Target: coenzyme PQQ synthesis protein D (PqqD) from Hathewaya histolytica

Target sequence: MKRGNNIKRNDNFLLYVPHIKHKEWELRKGNIVLFFRHDKVIEKVMAWLFNKPTVTDIKLDKISSQVWLLIDDKKNILEIAEKIRENTKDNLEISSKRLILFLRYLCSKGWIYFTK

Starting binder sequence: EEEEEEEEEESREERLERLLEMMEKVEDFVDLLLALGLPSDEIIESFLEYADWQFPEITPPGGVINFDDPFDDELEALWRSFMRRLRRRLRRA

All structures and binding effects described here are computed rather than measured.

## I65Y

Once I65Y is in a loop of the binder, predicted affinity is lower. Neither the starting design nor this variant has a reliable pose, so contacts cannot explain the cost of the larger, aromatic side chain. The starting design remains the parent sequence.

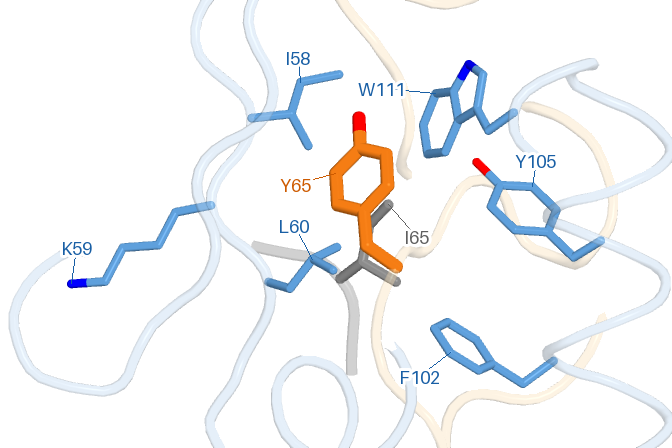
I65Y near target I58, L60, Y105 and W111, with the old side chain in gray, the new one in orange and target residues in blue. Here and below, any dashes link polar atoms that lie close in one sampled model; the description keeps to bonds found in a majority of the models.

## F29M, F55S and E76G

Taken together, F29M, F55S and E76G, one in each binder helix, appear binding-neutral in the model. They remove two aromatic rings and a negative charge, but the placement on the target stays uncertain. None is kept.

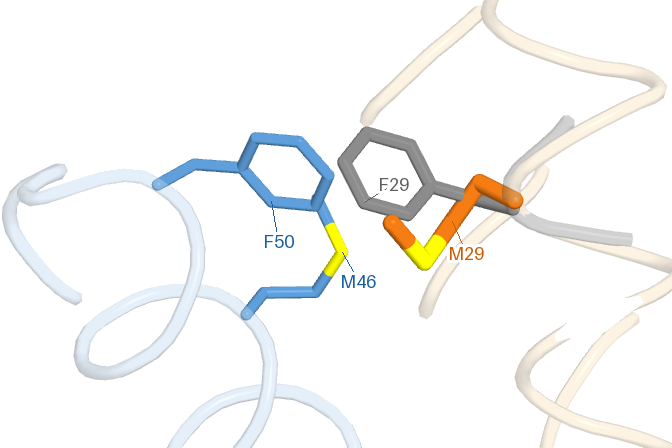
F29M near target M46 and F50, with the old binder laid onto the new pose.

## P70E

The P70E variant keeps the predicted binding strength of the parent sequence. Replacing this rigid loop proline with a flexible, charged residue still yields no dependable pose, and the substitution is dropped.

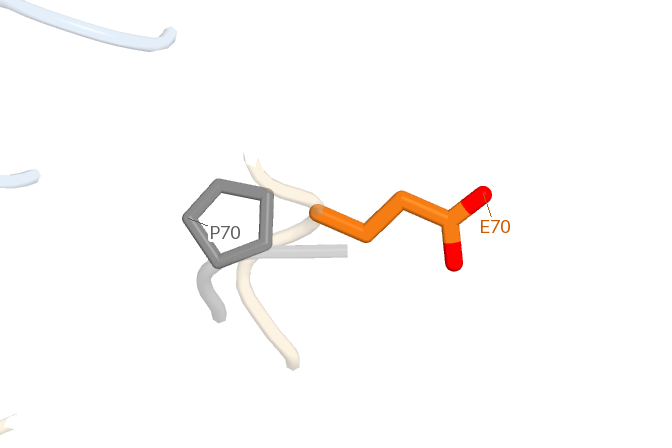
P70E, with the old binder laid onto the new pose and no target residue close enough to draw.

## F29Y, I65R and N66R

With F29Y in helix 1 and I65R and N66R in the loop, affinity is expected to fall. The variant adds a hydroxyl and two adjacent positive charges, but without a settled pose the loss has no structural explanation. The parent sequence stands.

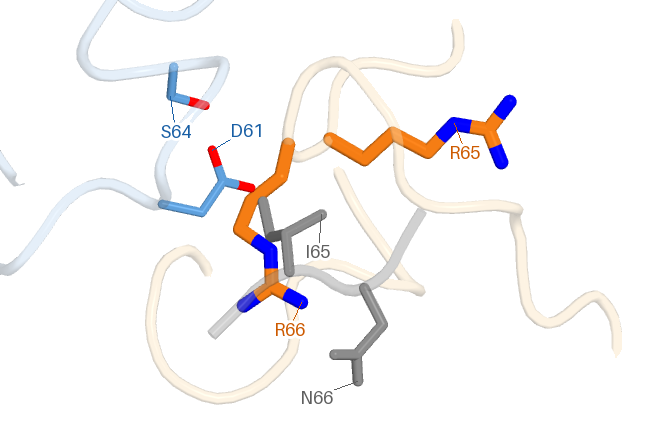
I65R and N66R near target D61 and S64, with the old binder laid onto the new pose.

## I65Y and N66K

As a pair, the loop substitutions I65Y and N66K appear to disfavor modelled binding and are discarded. The pose is again unresolved. Every replacement of binder I65 so far accompanies a loss, which suggests that its branched aliphatic side chain is worth keeping.

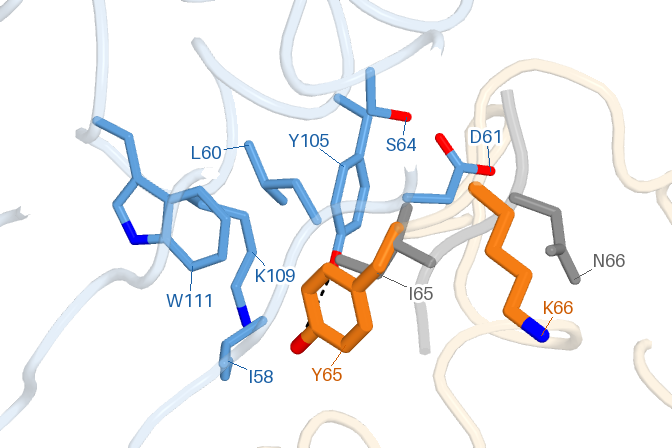
I65Y and N66K near target I58, L60, D61, S64 and Y105.

## F47V, Q54L and P70F

The variant carrying F47V, Q54L and P70F is predicted to bind about as strongly as the parent sequence. It does adopt a defined pose. In helix 2, binder V47 rests against target M46, and binder L54 against target F50 and K52, while binder F70 in the loop meets target L101, F102 and Y105. These largely hydrophobic contacts do not add up to a computed gain, so the set is not kept.

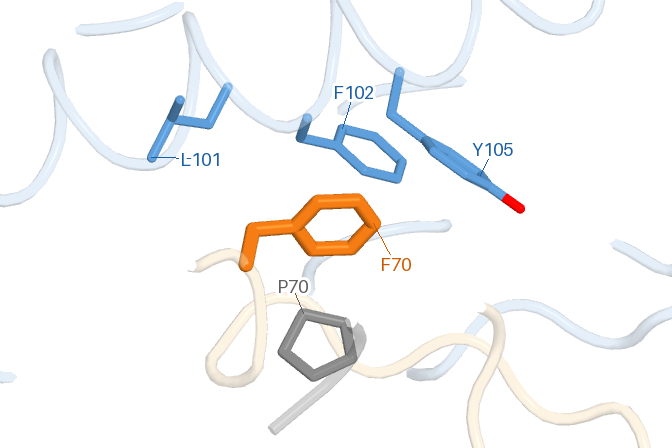
P70F near target L101, F102 and Y105, with the old binder laid onto the new pose.

## P56V

Once P56V is in helix 2, predicted affinity is much higher. Where the parent sequence has no reliable pose, the variant docks with binder V56 against target I58 and W111. Valine offers a compact hydrophobic surface and restores the backbone NH that proline lacks, so both packing and helix geometry may contribute. This variant becomes the parent sequence.

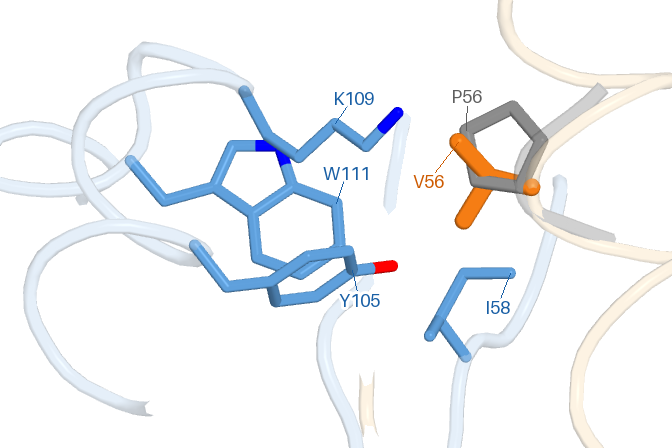
P56V near target I58, Y105, K109 and W111.

## E8T

Taken on its own, E8T appears binding-neutral in the prediction. Neither residue at this loop position near the binder's N-terminus makes lasting contact with the target, which probably explains why the charge matters so little. Binder E8 stays.

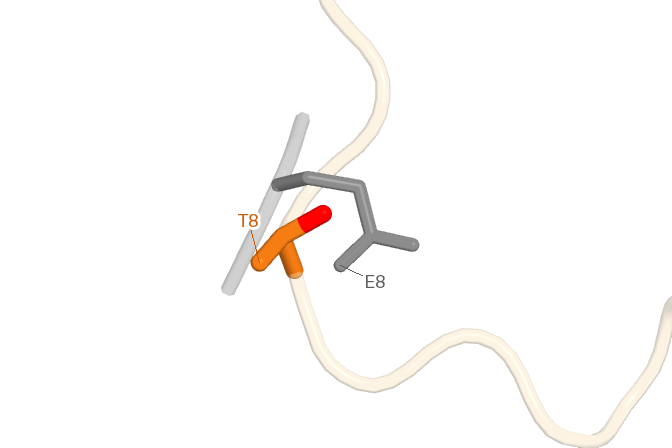
E8T, with no target residue close enough to draw.

## N66E and F71R

The modelled interaction of the variant with N66E and F71R loses strength against the parent sequence. Binder loop residue 66 only grazes target D61, S64 and F102 in either form. Binder R71 lies against target Y105 as the phenylalanine does, but binder V56 loses its contact with target W111. A negative charge near target D61 and the loss of an aromatic partner for target Y105 are both plausible costs. Neither substitution is retained.

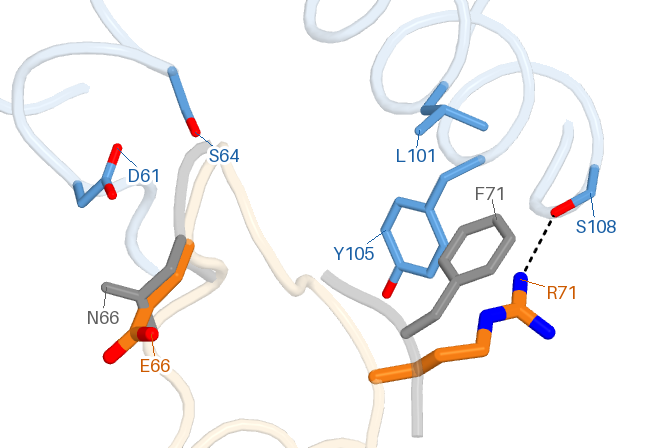
F71R and N66E near target D61, S64, L101 and Y105.

## P39V and W53F

With P39V and W53F in the sequence, computed affinity rises, and both carry forward. Binder loop position 39 stays clear of the target. In helix 2, binder W53 touches target F36, H38, I58 and W111, whereas F53 keeps only target F36 and H38. The smaller ring may sit more comfortably here despite touching less, though an indirect effect of P39V cannot be excluded.

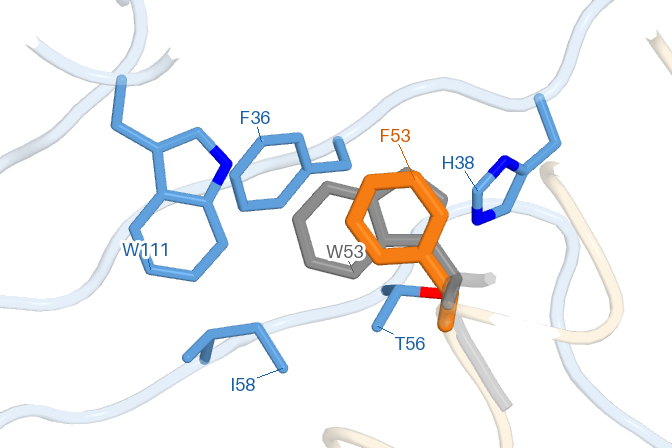
W53F near target F36, H38, T56, I58 and W111.

## V26T, F71G and L75D

In combination, V26T, F71G and L75D appear to disfavor predicted binding strongly and are rejected. In helix 1, binder V26 packs against target F50, which the more polar threonine merely brushes. Glycine at binder position 71 gives up the contact with target Y105. Binder position 75 stays off the interface, although aspartate could destabilize helix 3. A new contact between binder V64 and target L60 evidently does not compensate.

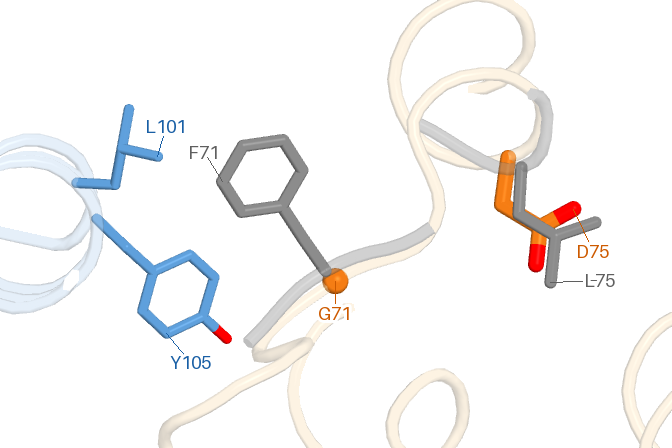
F71G and L75D near target L101 and Y105.

## F47V and Q54L

The variant with F47V and Q54L in helix 2 keeps the computed strength of the parent sequence. Binder V47 still meets target M46, while binder position 54 trades a hydrogen bond to target K52 for packing on target F50.

The pose shifts, bringing binder S46 against target I42 and binder P61 against target Y105. Binder Y50, V64 and I65 lose target F50, K59 and I58, respectively. Gains and losses may cancel, and the parent sequence is unchanged.

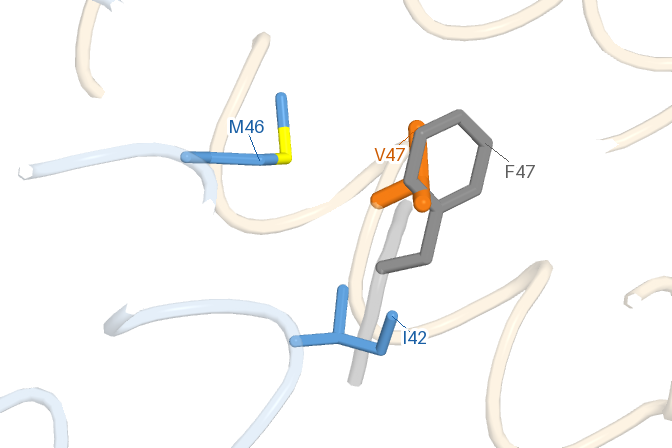
F47V near target I42 and M46.

## F71G

Once F71G alone is in the loop, predicted affinity is lower. Binder F71 packs against target Y105, which glycine hardly reaches. Binder M22 and Y50 also lose target F50, while binder V64 gains target L60. The phenylalanine is kept: its ring probably helps seat the loop, consistent with the losses in the earlier variants that replace it.

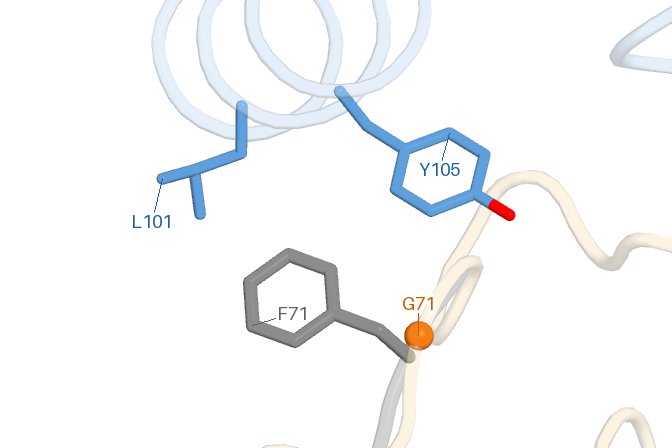
F71G near target L101 and Y105.

## E1S, I43V and M83R

Taken together, E1S, I43V and M83R appear to favor modelled binding, and all three enter the parent sequence. Only binder position 43, in helix 2, touches the target, meeting target I42 as either isoleucine or valine. The N-terminal residue and position 83 in helix 3 make no stable contact, and binder M22 loses target F50. The contacts do not explain the gain.

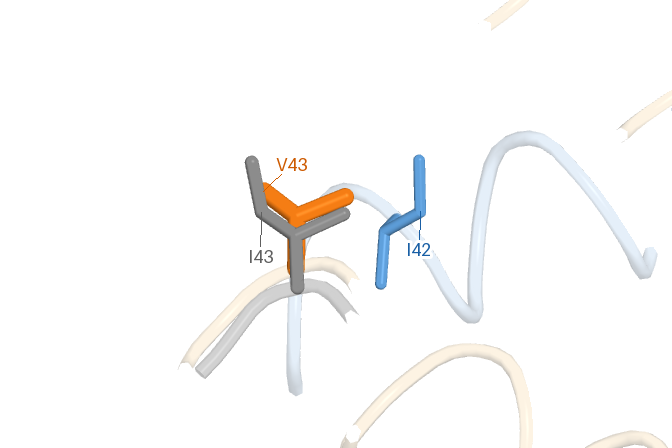
I43V near target I42.

## E49F and F53W

The variant with E49F and F53W in helix 2 loses predicted strength against the parent sequence. Binder F49 packs against target H38 and removes the like-charge pairing of binder E49 with target E43. Binder W53 keeps target F36 and H38 and exchanges target T56 for W111. These changes look harmless or helpful individually, but two enlarged side chains a helical turn apart may crowd the area around target H38. Both are dropped.

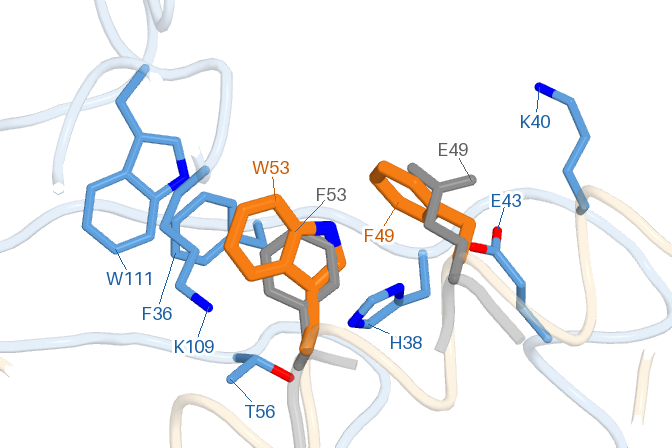
F53W and E49F near target F36, H38, K40, E43 and W111.

## F47I, I65T and F67W

With F47I, I65T and F67W in place, affinity is expected to be lower, and the set is discarded. Binder I47 preserves the contact with target M46, but the loop gives up much of its hold. Binder I65 packs against target I58, L60, Y105 and W111 and forms backbone hydrogen bonds with target K59 and D61, while T65 makes no steady contact. Binder F67 sits among target I63, S64, V67, R98, L99 and F102, with backbone hydrogen bonds to target D61 and S64. Binder W67 retains only target I63 and R98.

The pose shifts as well. Binder E57 loses its salt bridge to target K52 and binder V64 leaves target K59 and D61, while binder Q54 bonds to target T56 and binder P61 reaches target Y105. Threonine may be too polar and tryptophan too bulky for these sites, but their effects are not separated.

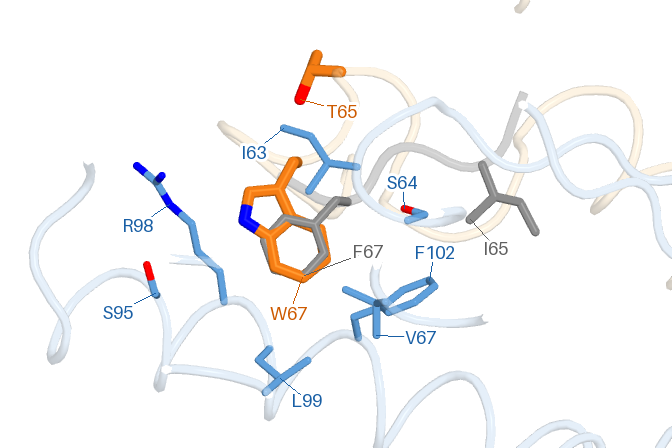
F67W and I65T near target I63, S64, V67, R98, L99 and F102.

## S46R and F53W

As a pair, S46R and F53W in helix 2 appear to disfavor computed binding strongly. Binder S46 only skims target K40, I42 and E43, whereas R46 packs against target I42 and forms a salt bridge with target E43. Binder W53 adds target H22, I58 and W111 to the contacts of phenylalanine. Binder M22 gains target F50, binder E57 gains target T56, and binder E49 no longer lies close to target E43.

The richer contacts do not account for the loss, though the larger side chains may fit only with strain. The parent sequence stays as it is.

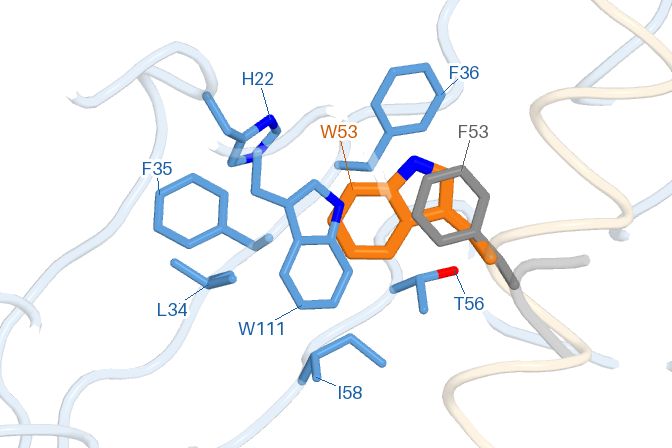
F53W near target H22, F36, T56, I58 and W111.

## F47V and L90M

The variant with F47V and L90M gains predicted strength over the parent sequence and replaces it. Binder V47 keeps the contact with target M46, and neighboring binder S46 now packs against target I42. Position 90 in helix 3 remains off the interface. A smaller residue 47 might let helix 2 settle closer, but F47V also occurs in neutral variants and is never tested alone, so the credit belongs to the pair.

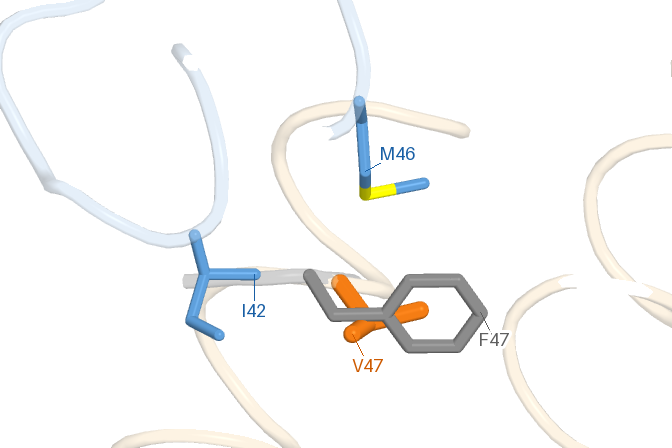
F47V near target I42 and M46.

## F53W and Q54L

Once F53W and Q54L are in helix 2, predicted affinity is much lower. Binder W53 adds target T56 and W111 to its contacts, and binder L54 packs against target F50 and K52 in place of the glutamine's hydrogen bond to target K52. The pose shifts: binder Y50, V64 and I65 lose target F50, K59 and I58, respectively. Binder P61 reaches target Y105, and binder V64 moves onto target I63 with a backbone hydrogen bond to target S64.

A similar shift accompanies Q54L in an earlier neutral variant, while every return to tryptophan at binder position 53 accompanies a loss. Tryptophan is therefore the likelier liability, though it is never isolated. Neither substitution is kept.

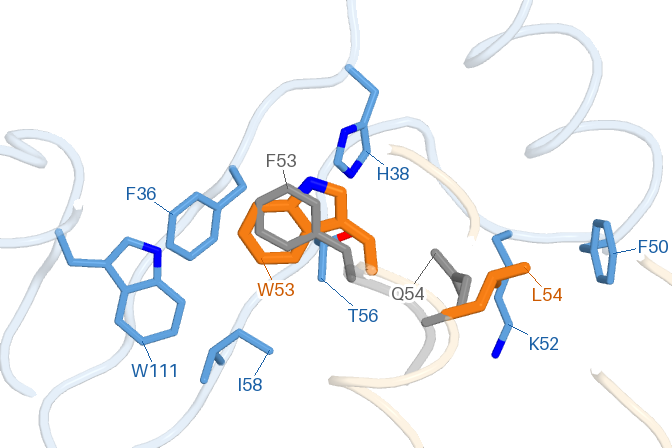
F53W and Q54L near target F36, H38, F50, K52, T56 and W111.

## The resulting design

The best design carries E1S, P39V, I43V, F47V, W53F, P56V, M83R and L90M. It is predicted to bind far better than the starting design, with a confidently modelled interface.

Final binder sequence: SEEEEEEEEESREERLERLLEMMEKVEDFVDLLLALGLVSDEVIESVLEYADFQFVEITPPGGVINFDDPFDDELEALWRSFRRRLRRRMRRA

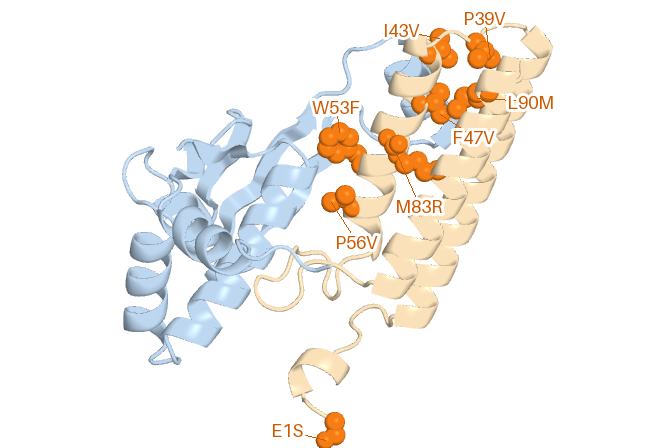
The whole final complex, with the target in pale blue, the binder in pale orange and the side chains that differ from the start as orange spheres.

## What the predictions favor

The predictions favor a largely hydrophobic interface built from two binder helices and a loop. The clearest single gain comes from valine in place of proline at binder position 56, which ends up against target I58, K109 and W111. In the loop, binder I65 supplies a branched aliphatic side chain for target I58, L60, Y105 and W111, and binder F67 a phenyl ring for the site around target I63, V67, L99 and F102. Both also make backbone hydrogen bonds. Binder P70 and F71 cover target Y105.

The target's helical stretch from I42 to F50 takes nonpolar packing from binder V26, F29, V43, V47 and Y50. Binder F53 meets target F36 and H38, where phenylalanine appears preferable to tryptophan. Polar contacts complete the modelled interface, with binder Q54 and E57 engaging target K52 and binder E49 pairing with target K40, although their individual value is not established.

The predictions argue against replacing binder I65 or removing the ring of binder F71 and, less directly, against tryptophan at binder positions 53 and 67. Extra bulk is not reliably rewarded, even when it brings more contacts or a new salt bridge.